# Reading the interface between a nanobody and a PASTA domain protein

The surface this nanobody covers has an acidic helix on one side, exposed leucines in the middle and loops bearing both kinds of charge on the other. It belongs to a beta-lactam-binding protein with a PASTA domain from Actinomycetospora. All structures here are computed, and so is every rise or fall in binding, with no measurement to confirm it.

Target sequence: MSEDTATTSSRPAARVPELTGVPVSEAHDRALDAGLLAVPENAFHTAAGRAHVGRQDPEPGTSVETGSIVRIWISSD

Starting nanobody: QVQLVESGGGLVQPGGSLRLSCAASGFFYSIKAMGWYRQAPGKQRELVARFGSFGTTRYADSVKGRFTISGDNAKNTVYLQMNSLKPEDTAVYYCNAMALGYENLHLLNPYWGQGTQVTVSS

Computed backbone of the complex, before any changes:
């Protein structure tokens, strides 16, 4: 059993979802469902319908602390 | 201190309407999402509707077309308009806010209200 104090506790783990290939709004919803916040790292004036998450960090499936951010980069490819 | 206070619940006949309100106070950091969850007896708490920071909304499939979430940033309030209510909508409805916490080194943290009962019965 790990030694925990009454003043601190670890947050539960969450698994990073797949955020690439979807619009930023969907990426935020997916992250929120997992207890995470998707944060755009680049400024982008999206053209409707073509802008999507091109990459993310950490990768999908990575175990992180609940409440962590997932960095996303927006692409118009 | 962070507080979410729900109101607007009650007893209503099938086909009726209710409007829930949730007033938020005590948040130092911006709220990243607000929404409503519900829990029926013997069931797990489920998402009903969420209003995100990009102005998007998400609804449970079972309430789409009947429920509408909206917000008023000037009043720190979120609303849930519930129309065409069915007995299956009977539950305790909880307001939720996702915001950075004071205690968790500014990690995203969920905050919950105390709940308001909605009962749909003839």
């Amino acid at each position: 059993m790990s030694e925990d104090t009454a003043t601190t506790s670890s947050r539960p783990a969450a698994r990073v979802p797949e955020l690439t290939g979807v619009p930023v709004s969907e990426a935020h919803d997916r992250a929120l469902d997992a207890g995470l916040l998707a944060v755009p790292e680049n400024a982008f004036h999206t053209a409707a319908g073509r802008a999507h998450v091109g990459r993310q960090d950490p990768e999908p499936g990575t175990s992180v602390e609940t409440g962590s951010i997932v960095r996303i980069w927006i692409s118009s490819d | 201190q962070v507080q979410l206070v729900e109101s607007g619940g009650g007893l209503v006949q099938p086909g009726g309407s209710l409007r829930l309100s949730c007033a938020a106070s005590g948040f130092f950091y911006s709220i990243k999402a607000m929404g409503w969850y519900r829990q029926a007896p013997g069931k797990q708490r489920e998402l009903v509707a969420r209003f995100g920071s990009f102005g998007t909304t998400r609804y449970a499939d079972s309430v789409k077309g009947r429920f509408t979430i909206s917000g008023d940033n000037a009043k720190n309030t979120v609303y849930l308009q519930m129309n065409s209510l069915k007995p299956e909508d009977t539950a305790v409805y909880y307001c939720n806010a996702m915001a950075l916490g004071y205690e968790n080194l500014h990690l995203l943290n969920p905050y919950w209200g105390q709940g308001t009962q909605v009962t749909v019965s003839s």

Numbering runs sequentially along each chain and follows no antibody scheme. Of the nanobody's binding loops, CDR1 meets target Leu32 and Leu37, CDR2 faces the helix carrying target Asp29 and Asp33, and CDR3 reaches target Arg11, Glu65 and Gly67. Each step makes substitutions in the working design, the best nanobody so far.

## 1. What do K32T, A33E and N104S do?

Predicted affinity falls, and the starting design stays. In CDR1, Lys32 rests on target Leu37 and Ala33 on target Leu32, while Asn104 in CDR3 has no steady partner. The variant cannot be placed reliably, but pressing a charged glutamate against leucine is a plausible cost.

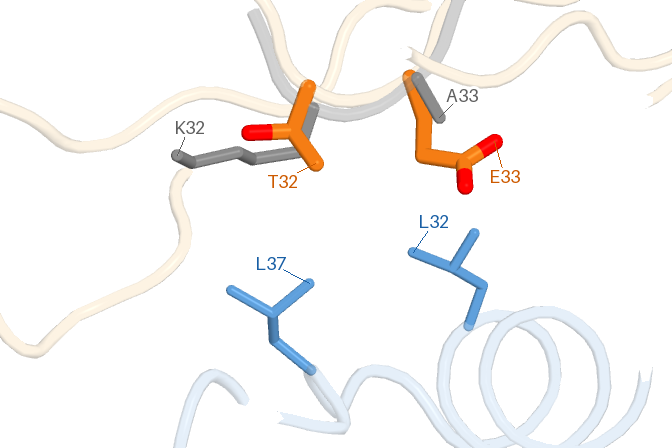
K32T and A33E are laid onto the earlier pose beside target Leu32 and Leu37, with old side chains gray, new ones orange and target residues blue. Throughout, dashed lines are the polar contacts of just the one model drawn; the description keeps to bonds found in a majority of the models.

## 2. How do R50K, N104Y and L107N fare?

They are predicted to be harmful and are dropped. Arg50 in CDR2 forms salt bridges with target Asp29 and Asp33 and lies against Leu32. Leu107 in CDR3 touches target Arg11, Glu65 and Gly67. No dependable pose emerges, though lysine may keep the charge yet fail to span the aspartates as arginine's broad guanidinium group does.

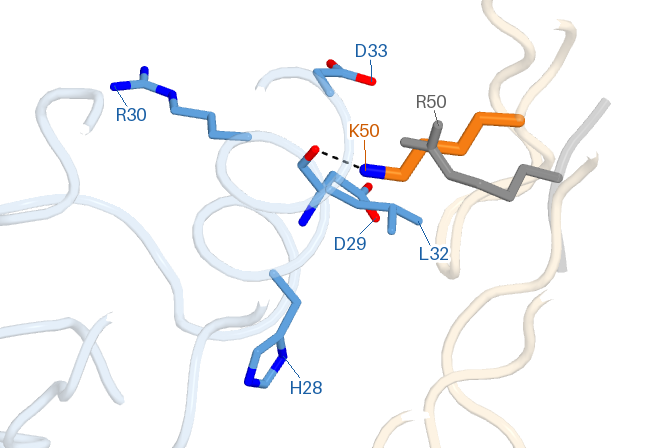
R50K is shown with target Asp29, Leu32, Asp33 and their neighbors.

## 3. What follows from A33P, R50D and R58K?

Predicted affinity falls, so none is kept. Binder Arg50 and Arg58 both pair with target Asp33, and binder Ala33 sits on target Leu32. The variant's position is uncertain. Aspartate at binder position 50 probably repels the acidic helix, and proline may also distort CDR1.

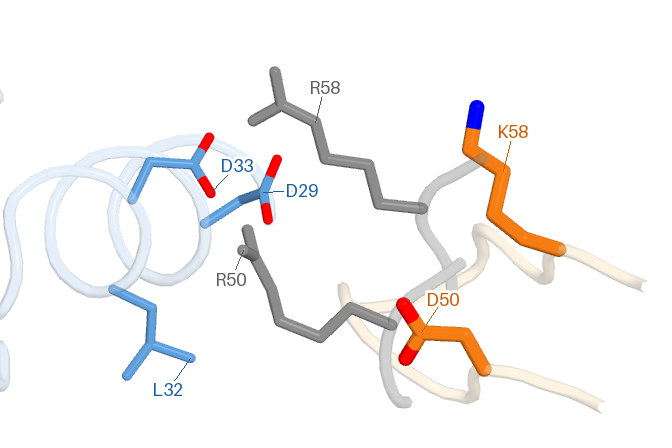
R50D and R58K appear beside target Asp29, Leu32 and Asp33.

## 4. What is the effect of R50H, F54L and L108K?

The set is predicted to be damaging and is discarded. Phe54 in CDR2 lies against target Val24 and His28. Leu108 in CDR3 contacts target Leu37, and its backbone hydrogen-bonds to that of target Gly67. With no reliable new pose, the likely costs are a lysine in a hydrophobic spot and a short, mostly neutral histidine where binder Arg50 bridges the aspartates.

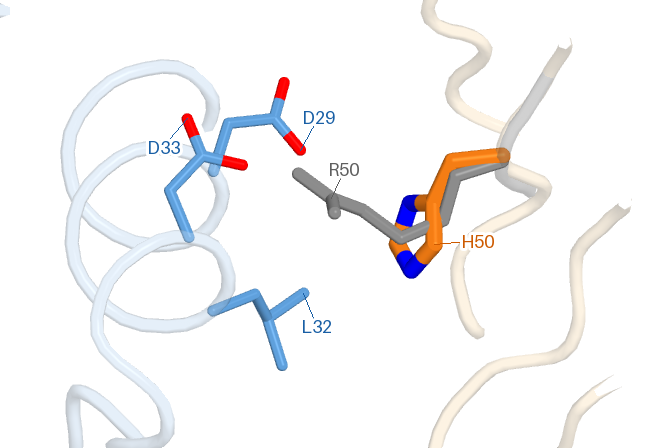
R50H is overlaid on the earlier pose near target Asp29, Leu32 and Asp33.

## 5. Where do R50M, F54E, L107F and L108S lead?

They lower predicted affinity, and the working design stands. The model settles on no clear arrangement. Methionine cannot make the salt bridges of binder Arg50, while glutamate and serine replace hydrophobic side chains facing target Val24 and Leu37, so CDR2 and CDR3 may both suffer.

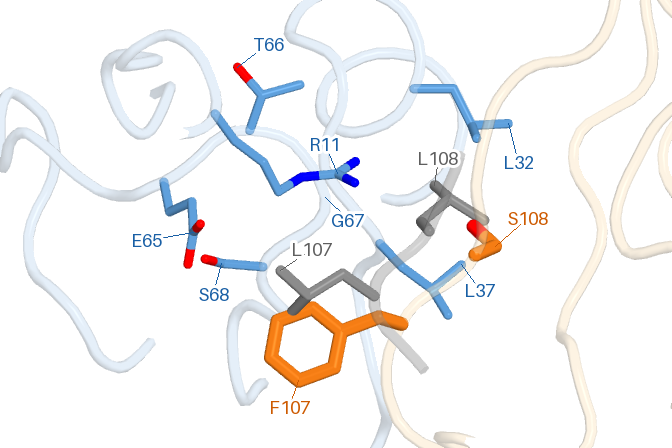
L107F and L108S are laid onto the earlier pose near target Arg11, Leu37, Glu65 and Gly67.

## 6. What does T56S do alone?

Predicted affinity rises, and T56S enters the working design. Thr56 in CDR2 leans on target Ser25, whereas serine hydrogen-bonds to target Asp29, and binder Phe54 picks up the contact with Ser25. The gain belongs to this substitution and may come from presenting a hydroxyl to the carboxylate.

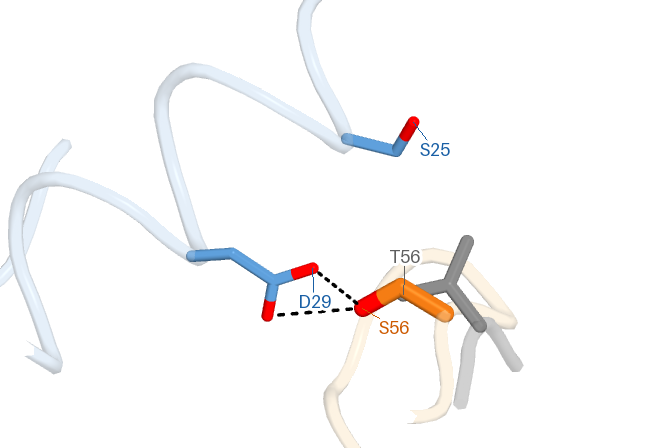
T56S is shown with target Ser25 and Asp29.

## 7. How does the design respond to R58I, L100I and L105W?

Predicted affinity falls sharply, and all are rejected. Arg58 in CDR2 lies along target Asp29 and forms a salt bridge with Asp33. In CDR3, Leu100 only grazes target Leu37, and Leu105 has no lasting contact. The variant has no trustworthy pose, but losing a positive charge beside the acidic helix is the likeliest cause.

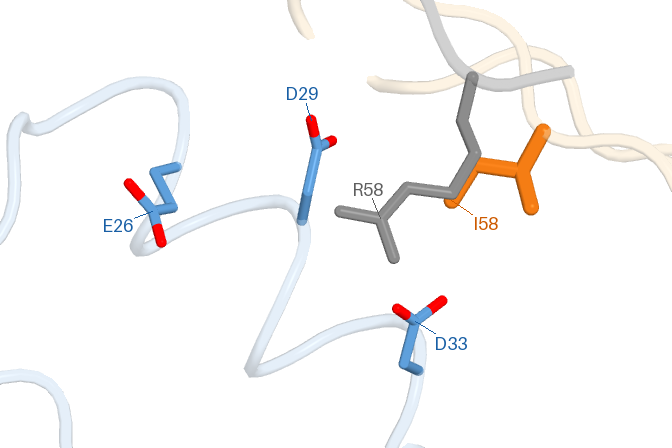
R58I appears with target Glu26, Asp29 and Asp33.

## 8. What happens with Y102L?

It is predicted to be harmless but brings no clear gain, so the working design keeps Tyr102. Neither side chain at this CDR3 position touches the target steadily, which fits the result. Binder Arg58 loses its packing against target Asp29 at no evident cost.

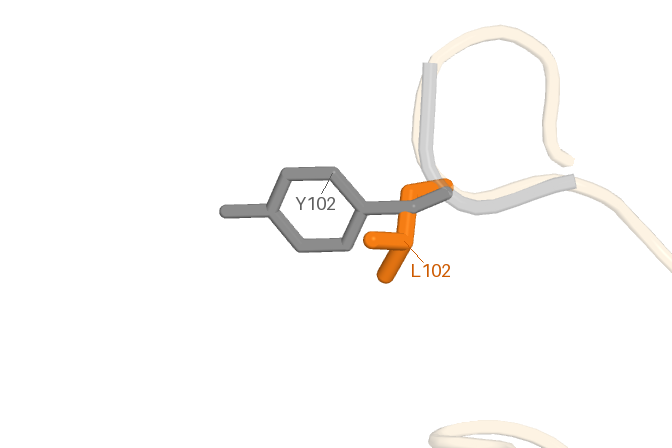
Y102L is shown with the old binder laid onto the new pose and no target residue near enough to draw.

## 9. What comes of R50L, G52Q and L108V?

They are predicted to be very damaging and are set aside. No convincing complex forms in the model. Leucine removes the charge of binder Arg50, and glutamine adds bulk where Gly52 in CDR2 skims target His28. Valine may be too short to reach target Leu37 as binder Leu108 does.

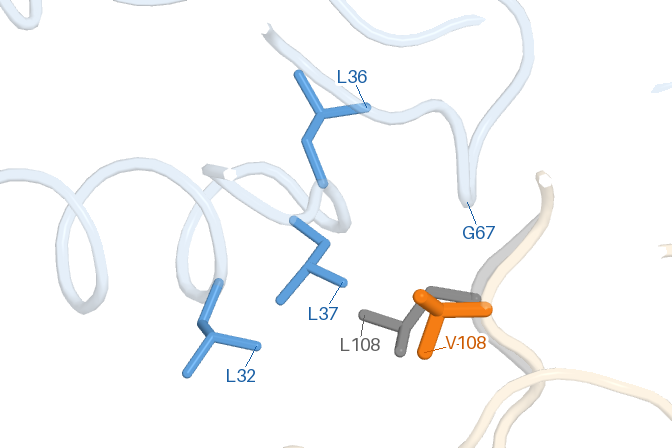
L108V is overlaid on the earlier pose among target Leu32, Leu36, Leu37 and Gly67.

## 10. How do R50D, S53R, F54I and L108H compare with the working design?

Predicted affinity is far lower, and nothing carries forward. Binder Phe54 covers target Val24, Ser25, His28 and Pro40, while its neighbor Ser53 just brushes that histidine. The variant cannot be positioned with confidence. Repulsion between binder Asp50 and the helix may combine with poorer packing at binder positions 54 and 108.

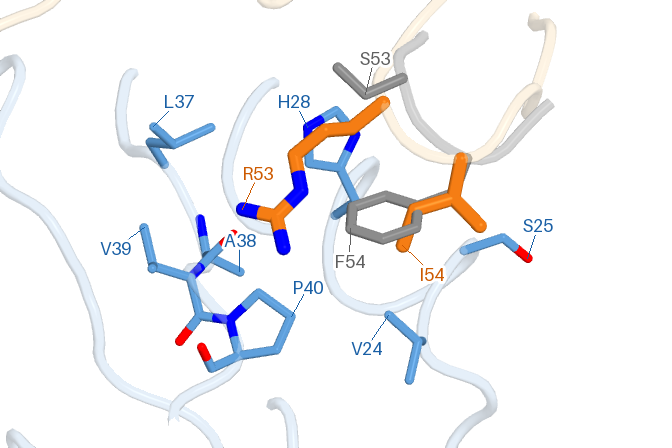
F54I and S53R are laid onto the earlier pose near target Val24, Ser25, His28 and Pro40.

## 11. What do R58K, G101L and P110I change?

Together they are predicted to be advantageous, and all join the working design. Binder Lys58 keeps the salt bridge with target Asp33, suggesting that R58K is not the main trouble in step 3. In CDR3, Leu101 has no steady partner and Ile110 lightly touches target Gly35 and Thr66.

Binder Leu100 now packs against target Leu37, and binder His106 against target Ile69. Meanwhile binder Ser56 loses its hydrogen bond, and binder Phe54 leaves target Ser25 and Pro40. Replacing a glycine and a proline may reshape CDR3 enough to outweigh these losses.

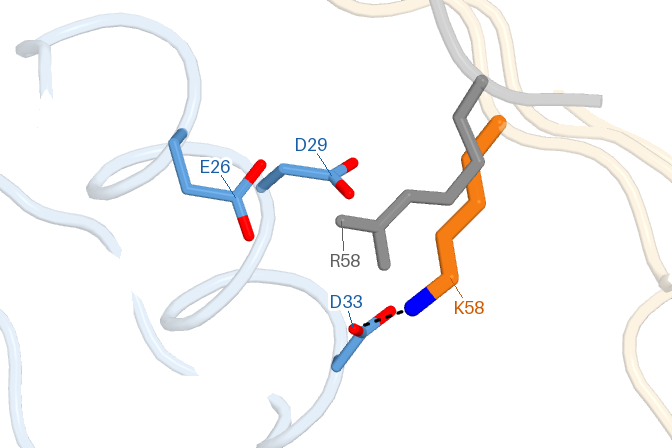
R58K is shown beside target Glu26, Asp29 and Asp33.

## 12. What results from F54S, L107D, N109L and I110S?

Predicted affinity falls steeply, leaving the working design as it is. Binder Phe54 contacts target His28, binder Leu107 meets target Arg11 and Gly67, and binder Asn109 hydrogen-bonds to that arginine. Although the new pose is unresolved, losing this bond and trading hydrophobic side chains for small polar or acidic ones could explain the fall.

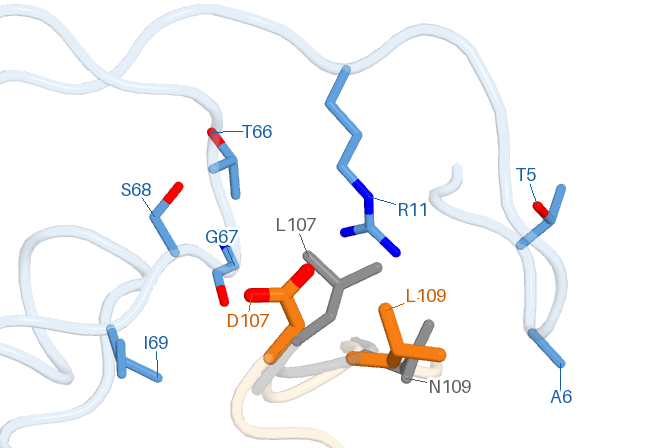
L107D and N109L are overlaid on the earlier pose near target Arg11, Thr66, Gly67 and Ile69.

## 13. How do R50N, I110Y and Y111G turn out?

The combination is predicted to be very harmful and is not kept. In CDR3, Ile110 makes only glancing contact and Tyr111 none that lasts. The variant lacks a reliable pose, but suspicion falls on binder position 50, where neutral asparagine cannot form salt bridges with target Asp29 and Asp33.

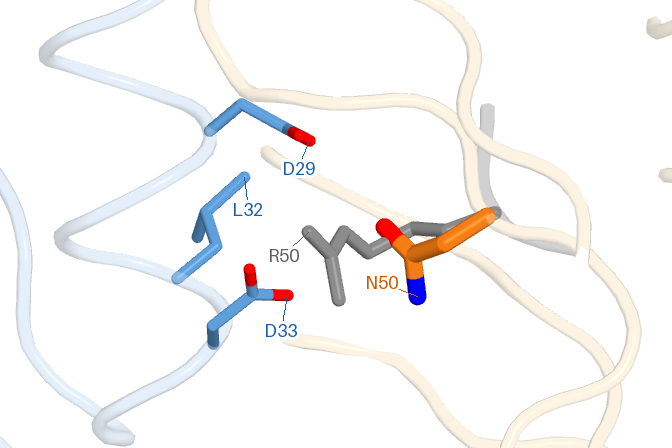
R50N is laid onto the earlier pose beside target Asp29, Leu32 and Asp33.

## 14. What is the effect of S56T, A99V, L100T and L107R?

Predicted affinity rises, and this variant becomes the working design. Binder Arg107 exchanges leucine's packing on target Arg11 and Gly67 for a salt bridge with target Glu65. The restored binder Thr56 hydrogen-bonds to target Asp29, so either hydroxyl side chain can make that bond.

In CDR3, Val99 has no steady contact, Thr100 eases away from target Leu37, and Asn109 loses its bond to target Arg11. Binder Phe54 takes over from binder Ala33 against target Leu32. The new polar pairings plausibly drive the gain, though none is tested alone.

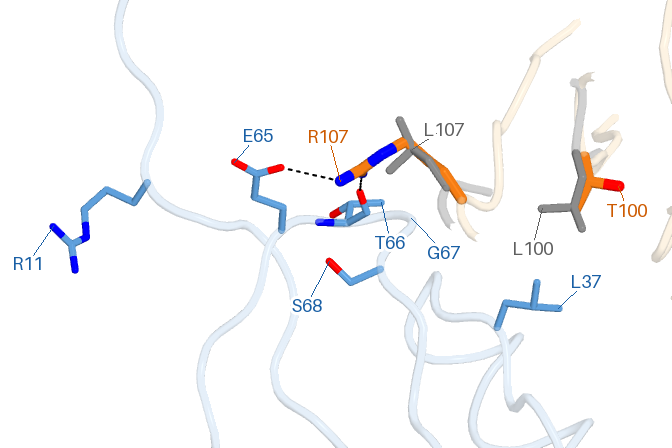
L107R and L100T appear with target Arg11, Leu37, Glu65 and nearby loop residues.

## 15. Where do T56H, K58H, R107I and L108T lead?

They bring a large fall in predicted affinity and are dropped. Binder Thr56, Lys58 and Arg107 pair with target Asp29, Asp33 and Glu65 respectively, and binder Leu108 nestles among target Leu32, Gly35, Leu36, Leu37 and Gly67. The model cannot place the variant securely, probably because charge pairing and hydrophobic bulk are removed together.

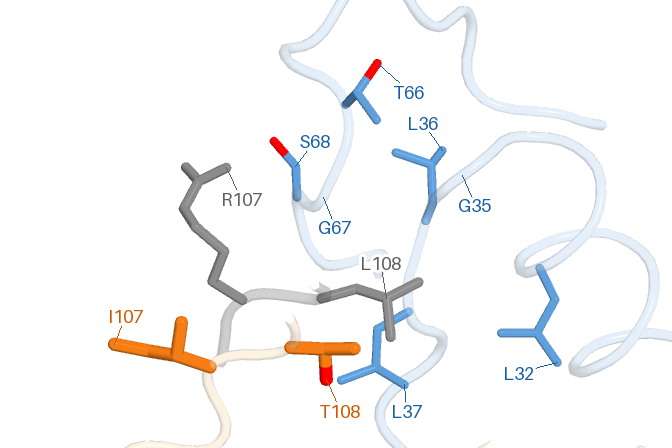
L108T and R107I are overlaid on the earlier pose near target Leu32, Leu36, Leu37 and Gly67.

## 16. What happens with R50I, F54Y and L108V?

These substitutions are predicted to be severely damaging, and the working design stands. Binder Phe54 rests on target His28 and Leu32, and tyrosine preserves its ring. No firm pose is found, but the likelier causes are the lost salt bridges of binder Arg50 and the shortening of binder Leu108.

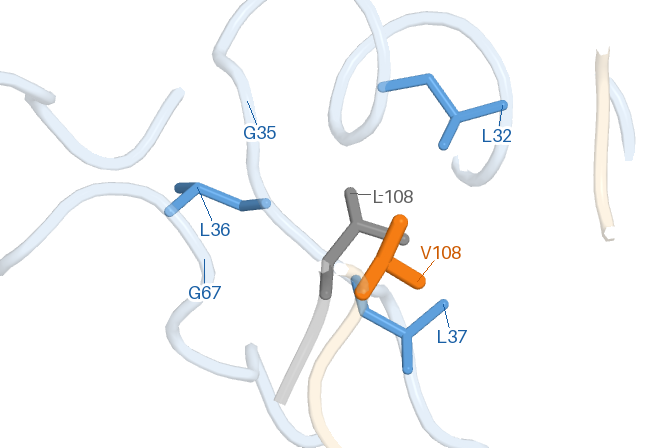
L108V is laid onto the earlier pose among target Leu32, Gly35, Leu36, Leu37 and Gly67.

## 17. How do S30T, G52S and H106G fare?

They are predicted to be helpful and pass into the working design. Their own contacts explain little: Thr30 in CDR1 has no steady partner, Ser52 in CDR2 grazes target Leu32, and Gly106 in CDR3 skims target Gly67 and Ile69 as histidine does. The benefit may be indirect, since binder Ala33, Phe54 and Thr56 gain packing against target Leu32, Leu37 and Asp29 respectively.

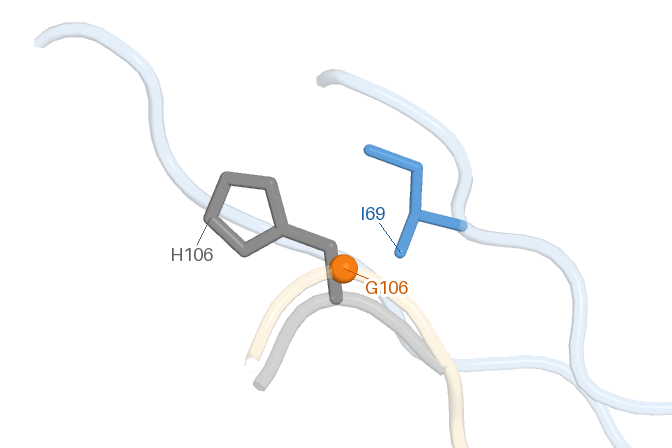
H106G is shown next to target Ile69.

## 18. What do T56S, V99A and E103Y do?

Predicted affinity falls, so none is adopted. Binder Ser56 keeps the hydrogen bond to target Asp29 but loses threonine's packing against target Ser25 and Asp29. CDR3 positions 99 and 103 have no steady contact before or after. Unlike in step 6, threonine already makes the bond here, so removing its methyl group may only cost packing, although the other substitutions could contribute.

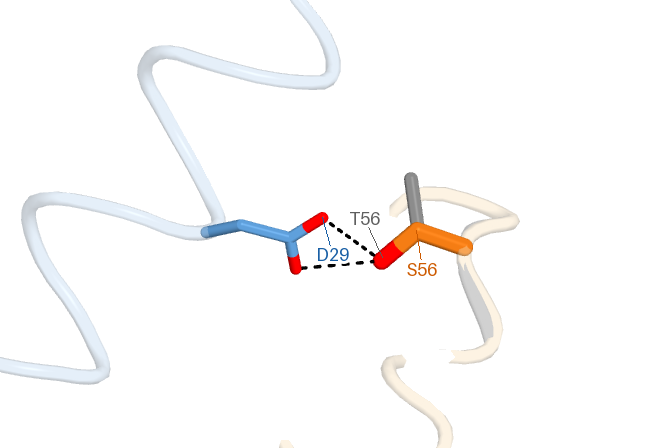
T56S appears beside target Asp29, with the old binder laid onto the new pose.

## 19. What follows from F54Y, Y102L and I110Q?

They are predicted to be tolerated, with affinity about level, and the working design is unchanged. Binder Tyr54 holds on to target His28 and Leu32 but not Leu37. Binder Leu102 has no steady partner, and binder Gln110 brushes target Thr8 and Gly35. Binder Ala33 and Arg50 lose their packing against target Leu32 without apparent penalty. The result suggests that F54Y is not the main problem in step 16.

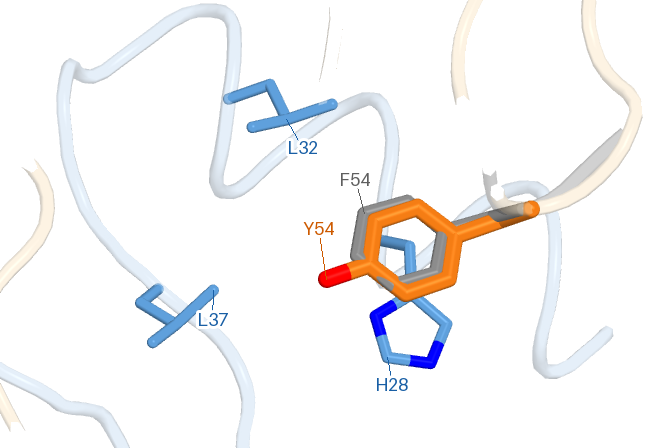
F54Y is shown with target His28, Leu32 and Leu37, with the old binder laid onto the new pose.

## The resulting design

The best design is the one from step 17. It carries S30T, G52S, R58K, A99V, L100T, G101L, H106G, L107R and P110I, with position 56 back at threonine. Its predicted affinity is far above that of the starting nanobody, and its interface is modelled with moderate confidence.

Final nanobody: QVQLVESGGGLVQPGGSLRLSCAASGFFYTIKAMGWYRQAPGKQRELVARFSSFGTTKYADSVKGRFTISGDNAKNTVYLQMNSLKPEDTAVYYCNAMVTLYENLGRLNIYWGQGTQVTVSS

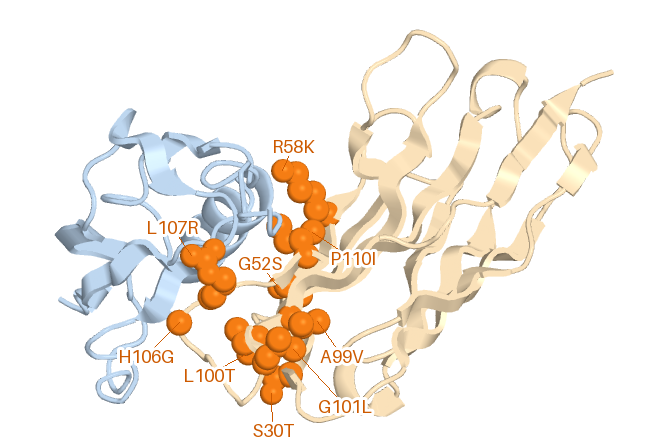
The whole final complex is shown with the target pale blue, the binder pale orange and side chains that differ from the start as orange spheres.

## What this target wants from a binder

The predictions favor positive charge opposite the target's acidic residues. Binder Arg50 bridges target Asp29 and Asp33, and every variant that replaces it, even with lysine, fares worse. Binder position 58 pairs with target Asp33 as either arginine or lysine, and binder Arg107 reaches target Glu65 despite lying close to the like charge of target Arg11. A small hydroxyl side chain at binder position 56 suits target Asp29, with the choice of serine or threonine apparently depending on its surroundings.

They also favor hydrophobic cover for target Leu32 and Leu37. The binder supplies it through an aromatic ring at position 54 and through Leu108, which also bonds backbone to backbone with target Gly67. Binder Lys32, Ala33 and Met98 add packing, while binder positions 102 and 110 appear more permissive.

The predictions argue against acidic or neutral replacements for binder Arg50, loss of the charge at position 58, loss of the ring at 54, and shorter or polar side chains at 108. Each of these warnings is inferred from substitutions made in groups, and the evidence is most consistent for keeping Arg50 and Leu108.